# Interface mutations in a minibinder against rebeccamycin O-methyltransferase

Target, rebeccamycin O-methyltransferase from Flavobacteriales: MDTEKLKILASQLKNPHGEKGLQVAEMMYQTNLSMIKHALQYLDIADGDTVLEIGYGNGKHIPLLFEKTPSILYQGLEISPLMYEQAIIENKRQILNQLVGLQLYNGRDIPFSETFFDRIFTVNTIYFWEFPELFLKELYRVLKLGGRLIISFIEESFMEKMPFTNFGFTYYNKNKINRLLKEIPFEMVDYQTEKENIKSKMGEWVEREFSTVSLIKNKE

Starting minibinder, 87 residues: GEKELRKKRKKRLDTLQFWTANHKEVIKVLKMELEDAYKNIEENDNNEEGQEFIKMLQELFEEVKEEIEAEIEEFEKGIKELEELLK

Predicted complex (target, then binder):
């Protein structure tokens, strides 16, 4: 396997860009969809909730949040200008109806007031957080008391086997998540791990193991 | 109380600012999609029928843009009002 091709793939997974970025984003949507659906089950959104997603990609999944809760207010943050543009294309109607808001951000600072969101979720972004403890503090800040944060990621034991993850990925497991939370008063209320078969970028069926972490902002 | 009212106003201000930015981006995206359509018509159907279709798309875009701009104007008015209240 060519090392330069692996670095290019890793760069695209972190920040889709250029003409290849559109193809990568479509593939990521397809491969992430089951993880997104699992995250939404644990997110437990209710009608009228204000919801934040970190890393919305091409935004094709966003309508799923509205299927049972048509009156939520969705806000999304993404670092990729290409993904921002694509997500706006995919969600023009809901944006004009003031139900979906999409922004570019710097990957560190969340541009919302404290205690803004009822629910926060993110899928397959944690590997790329530059300062994960600081970013978790930002997520804590913008989440309401009693609010829920869902983090979904592929487990370290499966992630480390993929050669492209040698370039710019930080791997996680339950112990590493607990270490990140040591100085942040989130309460971990669930850690669920699932095995599934997905179609790889090469067209082959591969098994992966991913986890969905449920955190609550609970101050007593 | 006054503290809760101030928090609600700040959240509303943030919301209006995000809606304004997104509405402006929708106009930009629609314009880009229109320009792509012009290019495709010019390359494949550059005739009187194609030119009439381009003109119809331009008129539709201007109507939609005006509606979106009216909404933006209302958001900006609300932003100014909230900024005064938060001084």
């Amino acid at each position: 396997m060519d090392t330069e091709k692996l670095k290019i793939l890793a760069s695209q997974l972190k920040n889709p860009h250029g003409e290849k970025g559109l193809q990568v984003a479509e593939m990521m949507y397809q491969t992430n969809l089951s993880m997104i659906k699992h995250a939404l089950q644990y997110l437990d959104i209710a009608d009228g909730d204000t919801v934040l997603e970190i890393g919305y990609g091409n935004g094709k999944h966003i309508p799923l949040l509205f299927e049972k809760t048509p009156s939520i207010l969705y806000q999304g943050l993404e670092i990729s200008p290409l993904m921002y543009e694509q997500a706006i294309i995919e969600n023009k109607r809901q944006i004009l109806n003031q139900l979906v808001g999409l922004q570019l951000y710097n990957g560190r600072d969340i541009p919302f007031s404290e205690t803004f969101f009822d629910r926060i979720f993110t899928v397959n972004t944690i590997y790329f957080w530059e300062f994960p403890e600081l970013f978790l503090k930002e997520l804590y800040r913008v989440l309401k008391l009693g609010g829920r944060l869902i983090i979904s990621f592929i487990e370290e034991s499966f992630m480390e086997k993929m050669p492209f993850t040698n370039f710019g990925f930080t791997y996680y497991n339950k112990n590493k998540i607990n270490r990140l939370l040591k100085e942040i008063p989130f309460e971990m209320v669930d850690y669920q791990t699932e095995k599934e078969n997905i179609k790889s970028k090469m067209g082959e069926w591969v098994e992966r193991e991913f986890s969905t972490v449920s955190l609550i902002k609970n101050k007593e | 109380g006054e503290k809760e009212l101030r928090k609600k106003r700040k959240k509303r201000l943030d919301t209006l600012q995000f809606w304004t930015a997104n509405h402006k981006e929708v106009i930009k995206v629609l314009k880009m999609e229109l320009e792509d359509a012009y290019k495709n018509i010019e390359e494949n159907d550059n005739n009187e029928e194609g030119q009439e279709f381009i003109k119809m798309l331009q008129e539709l875009f201007e109507e939609v843009k005006e509606e979106i701009e009216a909404e933006i104007e209302e958001f900006e008015k609300g932003i100014k009002e909230l900024e005064e209240l938060l001084k």

The site comprised a helical face of the target (Y84 to L96), an adjoining loop and strand (Q98 to Q103), and a loop from F112 to F116. Binder helix 1 lay across all three, while helix 2 reached target L96 and Q98. All structures and effects on binding described here were computational predictions, and none was measured. Each round modified the best design so far, termed the parent sequence.

## The helical face and the F112 to F116 loop

Round 1 changed E to R at position 71 of helix 2, where the glutamate had grazed target L96 and Q98. When this mutation was introduced, predicted binding held steady, and the parent sequence was retained. R71 hydrogen-bonded to the backbone of target L96, and binder F18 gained contact with target G101, without evident benefit.

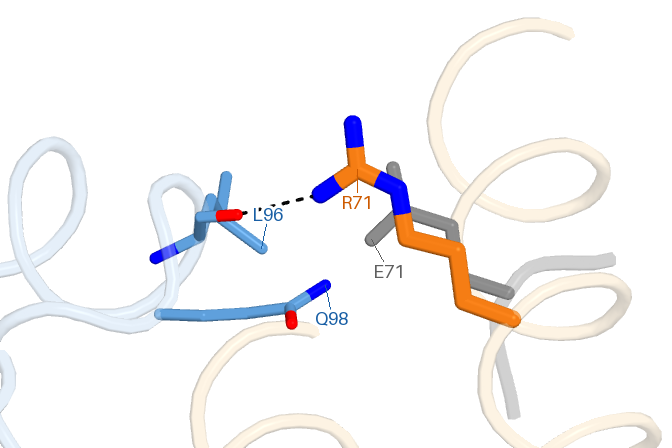
E to R at position 71 near target L96 and Q98, with the old side chain in gray, the new one in orange and target residues in blue. In every panel, a dashed line is a polar contact in that particular model; only those that persist from model to model count as bonds in the text.

Round 2 combined D to T at position 14 with V to S at position 26, both in helix 1. D14 had hydrogen-bonded to the side chain and backbone of target S113, and V26 had rested against target K92, I95 and L96. The pair made for a far worse predicted binder and was discarded. No reliable pose emerged. Serine may have been too small and polar for the hydrophobic patch, or threonine may have disrupted the bonds to S113.

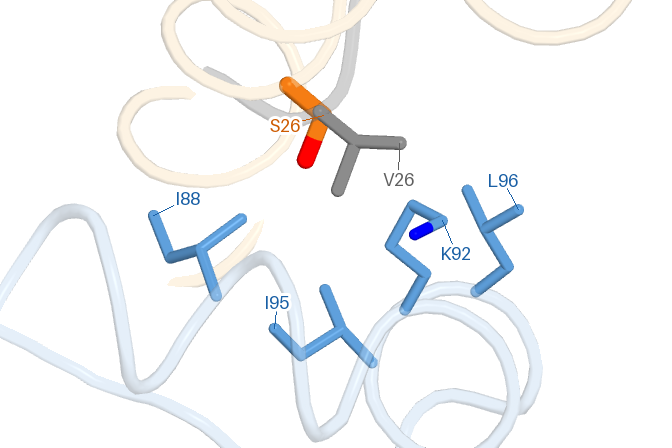
V to S at position 26, with the variant overlaid on the parent pose beside target I88, K92, I95 and L96.

Round 3 changed K to Q at position 11 and E to A at position 25. K11 had contacted target F116 and hydrogen-bonded to the T115 backbone, while E25 had lain against target Y84 and I88. The effect on modelled binding was strongly favorable, and both mutations were carried forward. Q11 contacted target S113 and F116 and bonded to the E114 backbone, and A25 still touched I88. Glutamine may suit the loop backbone, and alanine may have spared a carboxylate from nonpolar surroundings, but their contributions were not separated.

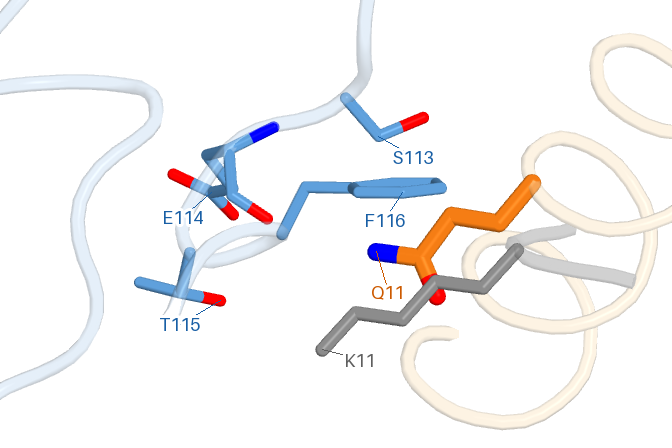
K to Q at position 11, with target S113, E114, T115 and F116.

Round 4 changed T to L at position 15, which had made only marginal contact with target F116. In this variant, predicted recognition improved over the parent sequence, and the leucine was kept. L15 packed against F116, and binder F18 gained contact with target P111. The larger nonpolar side chain probably covered the aromatic ring more effectively.

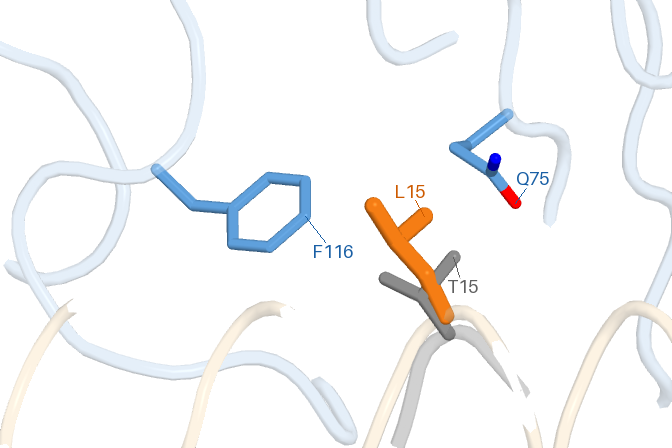
T to L at position 15, with target Q75 and F116.

Round 5 changed V to R at position 26, where valine had sat among target K92, I95 and L96. The net result was poorer predicted binding, so valine stayed. R26 retained only I95 and the pose shifted, with binder K10 gaining a salt bridge to target E114 while binder K7, Q11 and F18 lost contacts. A long cationic side chain probably fitted poorly in a compact patch beside a lysine.

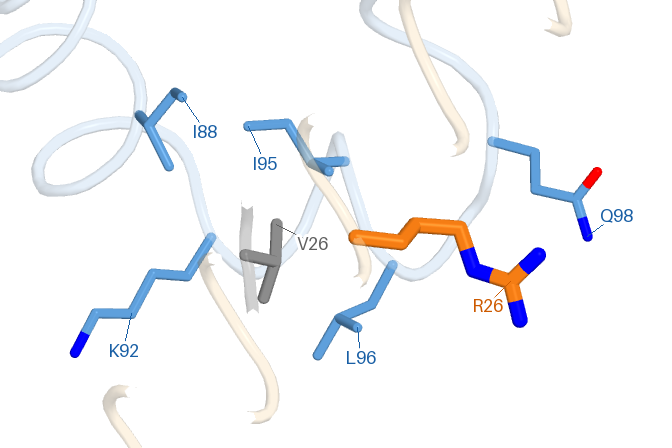
V to R at position 26, with target I88, K92, I95, L96 and Q98.

Round 6 paired D to E at position 14 with Y to I at position 38. D14 had hydrogen-bonded to target S113, whereas Y38, farther along helix 1, had no persistent partner on the target. When both were introduced, computed binding improved, and the variant became the parent sequence. E14 bonded to the side chain and backbone of S113 and packed against target F112 and S113, while I38 remained outside the interface. Glutamate's longer reach is a plausible explanation, although neither mutation was tested alone.

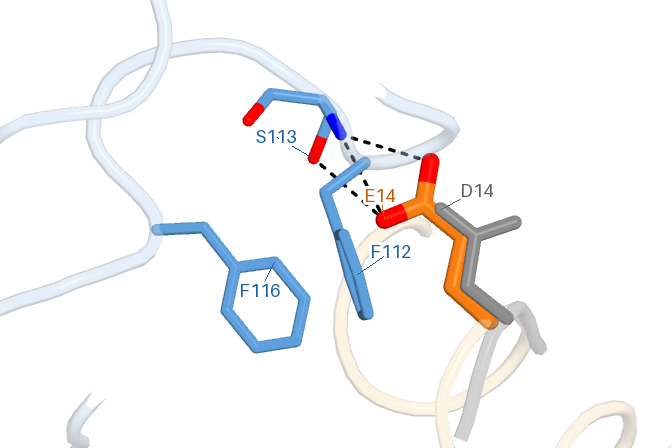
D to E at position 14, with target F112, S113 and F116.

Round 7 changed Q to L at position 11 and F to W at position 75. Q11 had bonded to the backbones of target E114 and T115 and touched F116; F75, in helix 2, had leaned on target Q98. Against the target, the combination made for a much weaker predicted binder and was dropped. L11 and W75 preserved the packing, but leucine could not form the hydrogen bonds. That loss, the bulk of tryptophan, or both may have been responsible.

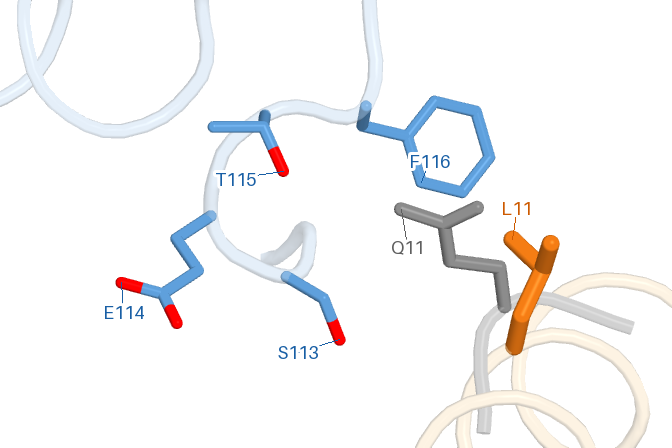
Q to L at position 11, with target S113, E114, T115 and F116.

## The central strand and the interface margins

Round 8 changed N to F at position 44, a part of helix 1 with no stable target contact. The predicted effect on binding was neutral, and the mutation was not kept. F44 likewise found no partner on the target.

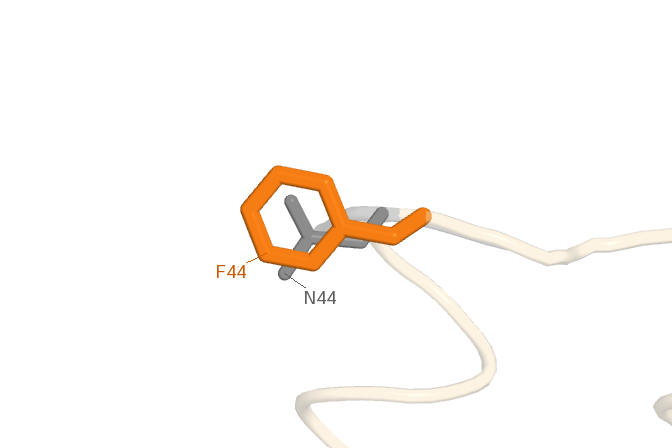
N to F at position 44, with no target residue near enough to be drawn.

Round 9 combined W to N at position 19 with A to L at position 25. W19 had covered target Q98 and V100, and A25 had touched target I88. Modelled recognition was far poorer in this variant than in the parent sequence, which was retained. N19 disengaged, while L25 reached target I88, I95, G101 and L102. The pose shifted, and binder K7 and Q11 lost their hydrogen bonds to the target loop. Removing the indole may have cost an anchor, or leucine may have displaced the helix despite its added contacts.

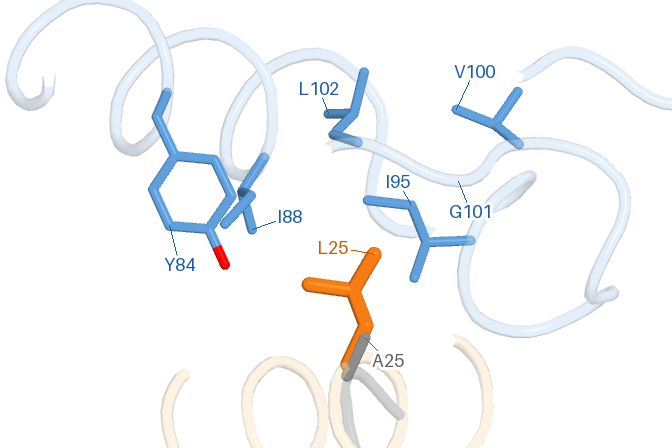
A to L at position 25, with the parent binder overlaid on the new pose beside target Y84, I88, I95, V100, G101 and L102.

Round 10 changed F to V at position 18 and M to R at position 32. F18 had contacted target Q103, P111 and F112, and M32 had lain against target E85. On balance, predicted binding improved, and both mutations were adopted. V18 sat against target G101 and Q103, R32 formed a salt bridge with E85, and binder N22 gained a hydrogen bond to target Y84 and contact with I88. Charge pairing and a closer fit over the strand could each have contributed.

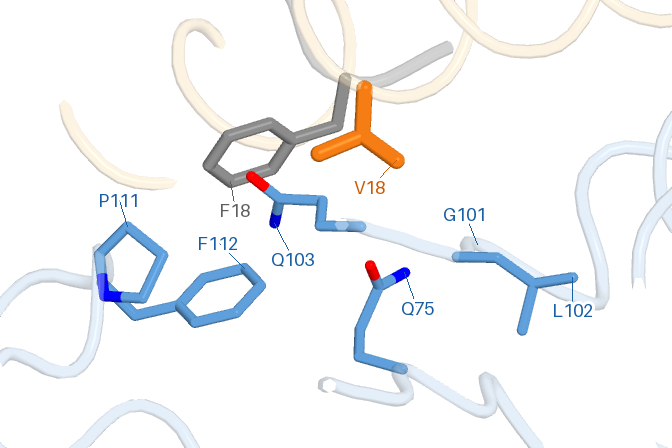
F to V at position 18, with target Q75, G101, L102, Q103, P111 and F112.

Round 11 changed A to W at position 21, where alanine had just brushed target Y84. With tryptophan introduced, expected binding stayed about level, and alanine was retained. W21 packed against target Q103, a polar partner that perhaps offered little reward for the added ring.

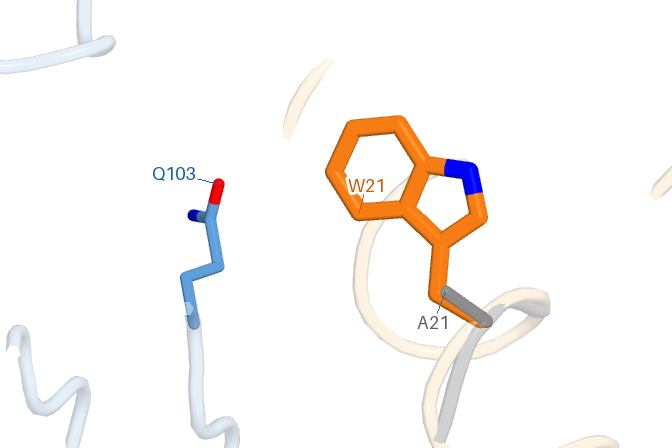
A to W at position 21, with target Q103.

Round 12 paired L to S at position 15 with E to Q at position 71. L15 had packed against target F116, and E71 had scarcely reached target L96. These mutations made for an essentially unchanged binder in the prediction and were not adopted. S15 only skimmed target Q75 and F116, while Q71 bonded to the L96 backbone. The new bond might have offset the lost packing, but a similar bond had brought no gain in round 1, so the contacts left this result unexplained.

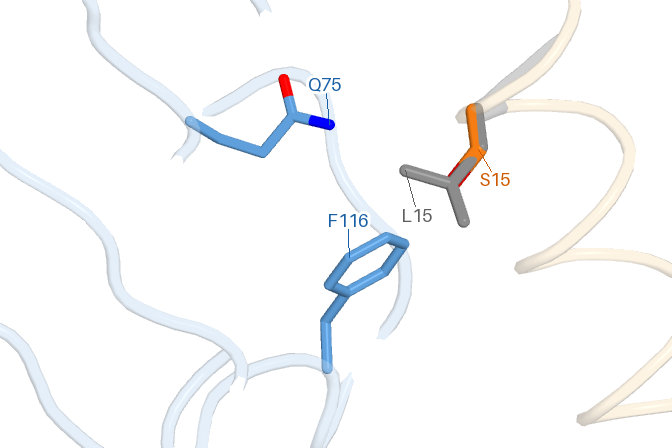
L to S at position 15, with target Q75 and F116.

Round 13 changed G to A at position 78 of helix 2, which had no sustained target contact. The effect on computed binding was neutral, and glycine stayed. A78 also lay outside the interface, and alanine's greater helix propensity brought no apparent advantage.

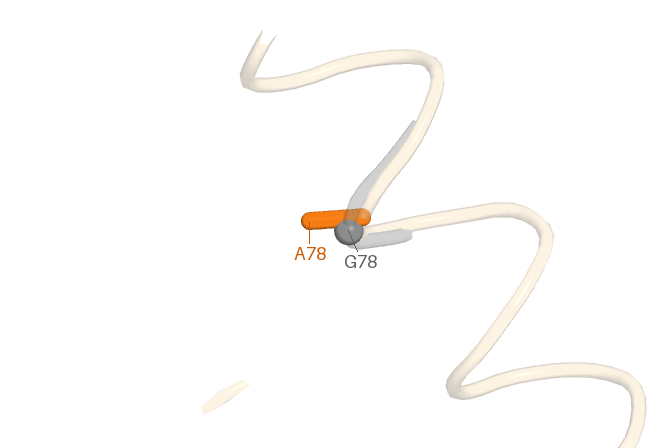
G to A at position 78, with no target residue within drawing range.

## Polar contacts on the helical face and the loop

Round 14 changed H to V at position 23 and E to L at position 33. H23 had rested on target L96, and E33 had formed a salt bridge with target K92. Predicted recognition in this variant fell far below that of the parent sequence, and it was discarded. V23 still touched L96, but L33 made no lasting contact. Binder V26 and I68 also lost L96, and binder L30 lost K92. The salt bridge, the histidine, or both may have held the surrounding packing in place.

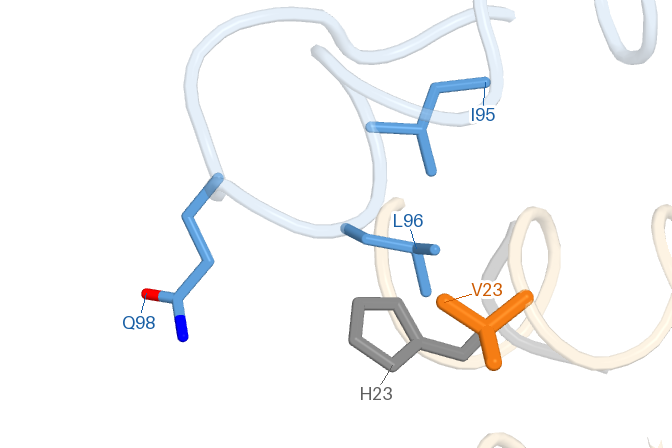
H to V at position 23, with target I95, L96 and Q98.

Round 15 combined K to G at position 7 with E to Q at position 14. K7 had hydrogen-bonded to target T115, and E14 had bonded to target S113 while packing against F112, S113 and F116. Overall, predicted binding was about the same, and the parent sequence stood. G7 lost its contact, whereas Q14 reproduced those of glutamate. This suggested that length and hydrogen bonding mattered more than charge at position 14, and that the K7 bond was dispensable.

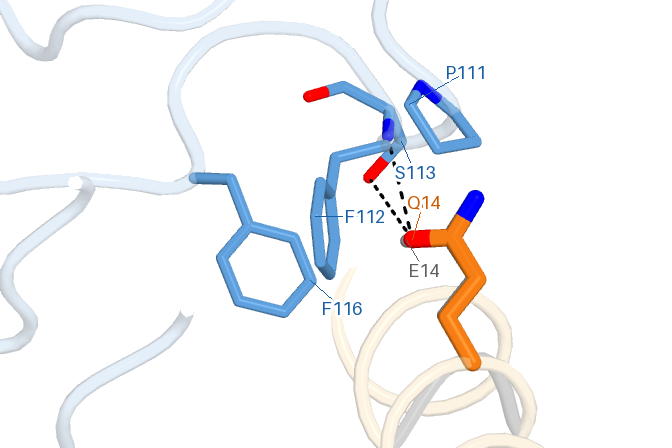
E to Q at position 14, with target P111, F112, S113 and F116.

Round 16 changed Q to N at position 11 and R to K at position 32. Q11 had touched target F116 and bonded to the T115 backbone, and R32 had paired with target E85. When both mutations were introduced, modelled binding held steady, and neither was kept. N11 retained only F116, and K32 did not form the salt bridge. Binder K7 gained hydrogen bonds to the backbones of target E114 and T115, which may have compensated.

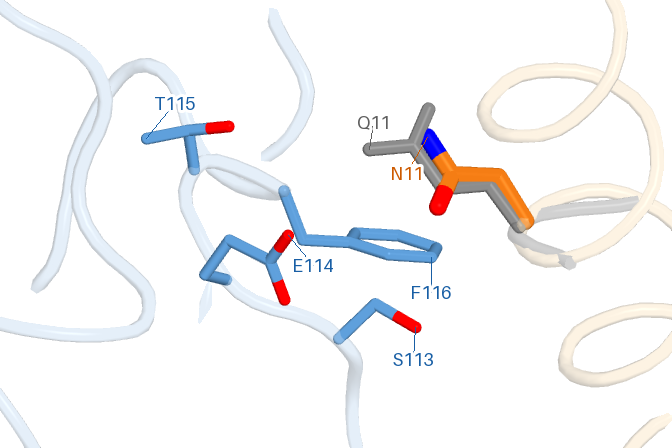
Q to N at position 11, with target S113, E114, T115 and F116.

Round 17 changed Q to M at position 11 and F to R at position 75, residues that had engaged target T115 and F116, and target Q98, respectively. The pair made for a worse predicted binder and was set aside. M11 kept F116 but lost the backbone hydrogen bond, while R75 both packed against and bonded to Q98. As in round 7, a nonpolar residue at position 11 may have been unfavorable, although position 75 changed both times.

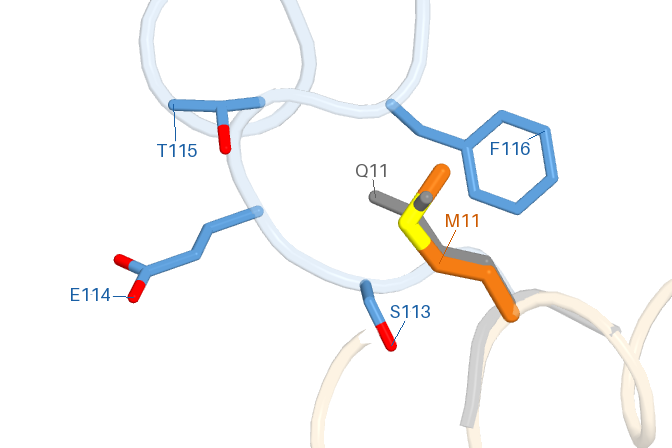
Q to M at position 11, with target S113, E114, T115 and F116.

## The interface as a whole

The best design carried Q11, E14, L15, V18, A25, R32 and I38 from rounds 3, 4, 6 and 10. Its interface was modelled with confidence, and it was predicted to bind far better than the starting design.

Best sequence: GEKELRKKRKQRLELLQVWTANHKAVIKVLKRELEDAIKNIEENDNNEEGQEFIKMLQELFEEVKEEIEAEIEEFEKGIKELEELLK

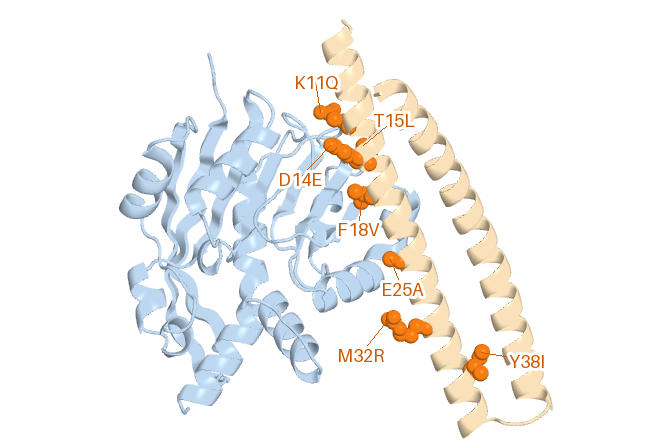
The final complex, with the target in pale blue, the binder in pale orange and side chains that differ from the start as orange spheres.

Against the target's F112 to F116 loop, the predictions favored an amide at binder position 11, glutamate or glutamine at 14, and leucine over threonine at 15, although serine was tolerated there in a double mutant. Over the strand, the favored arrangement had a compact V18, an aromatic W19, and N22 bonding to target Y84 and the L102 backbone. On the helical face, it had a small A25, a compact hydrophobic V26, H23 against target L96 and an acidic E33 opposite target K92. The salt bridge from binder R32 to target E85 appeared less essential.

The predictions disfavored arginine at binder position 26. From paired mutations only, they also argued against serine at 26, threonine at 14, nonpolar residues at 11, leucine at 25, and replacement of W19, H23, E33 or F75. Single mutations at the margins left predicted binding about the same, even when they added a contact.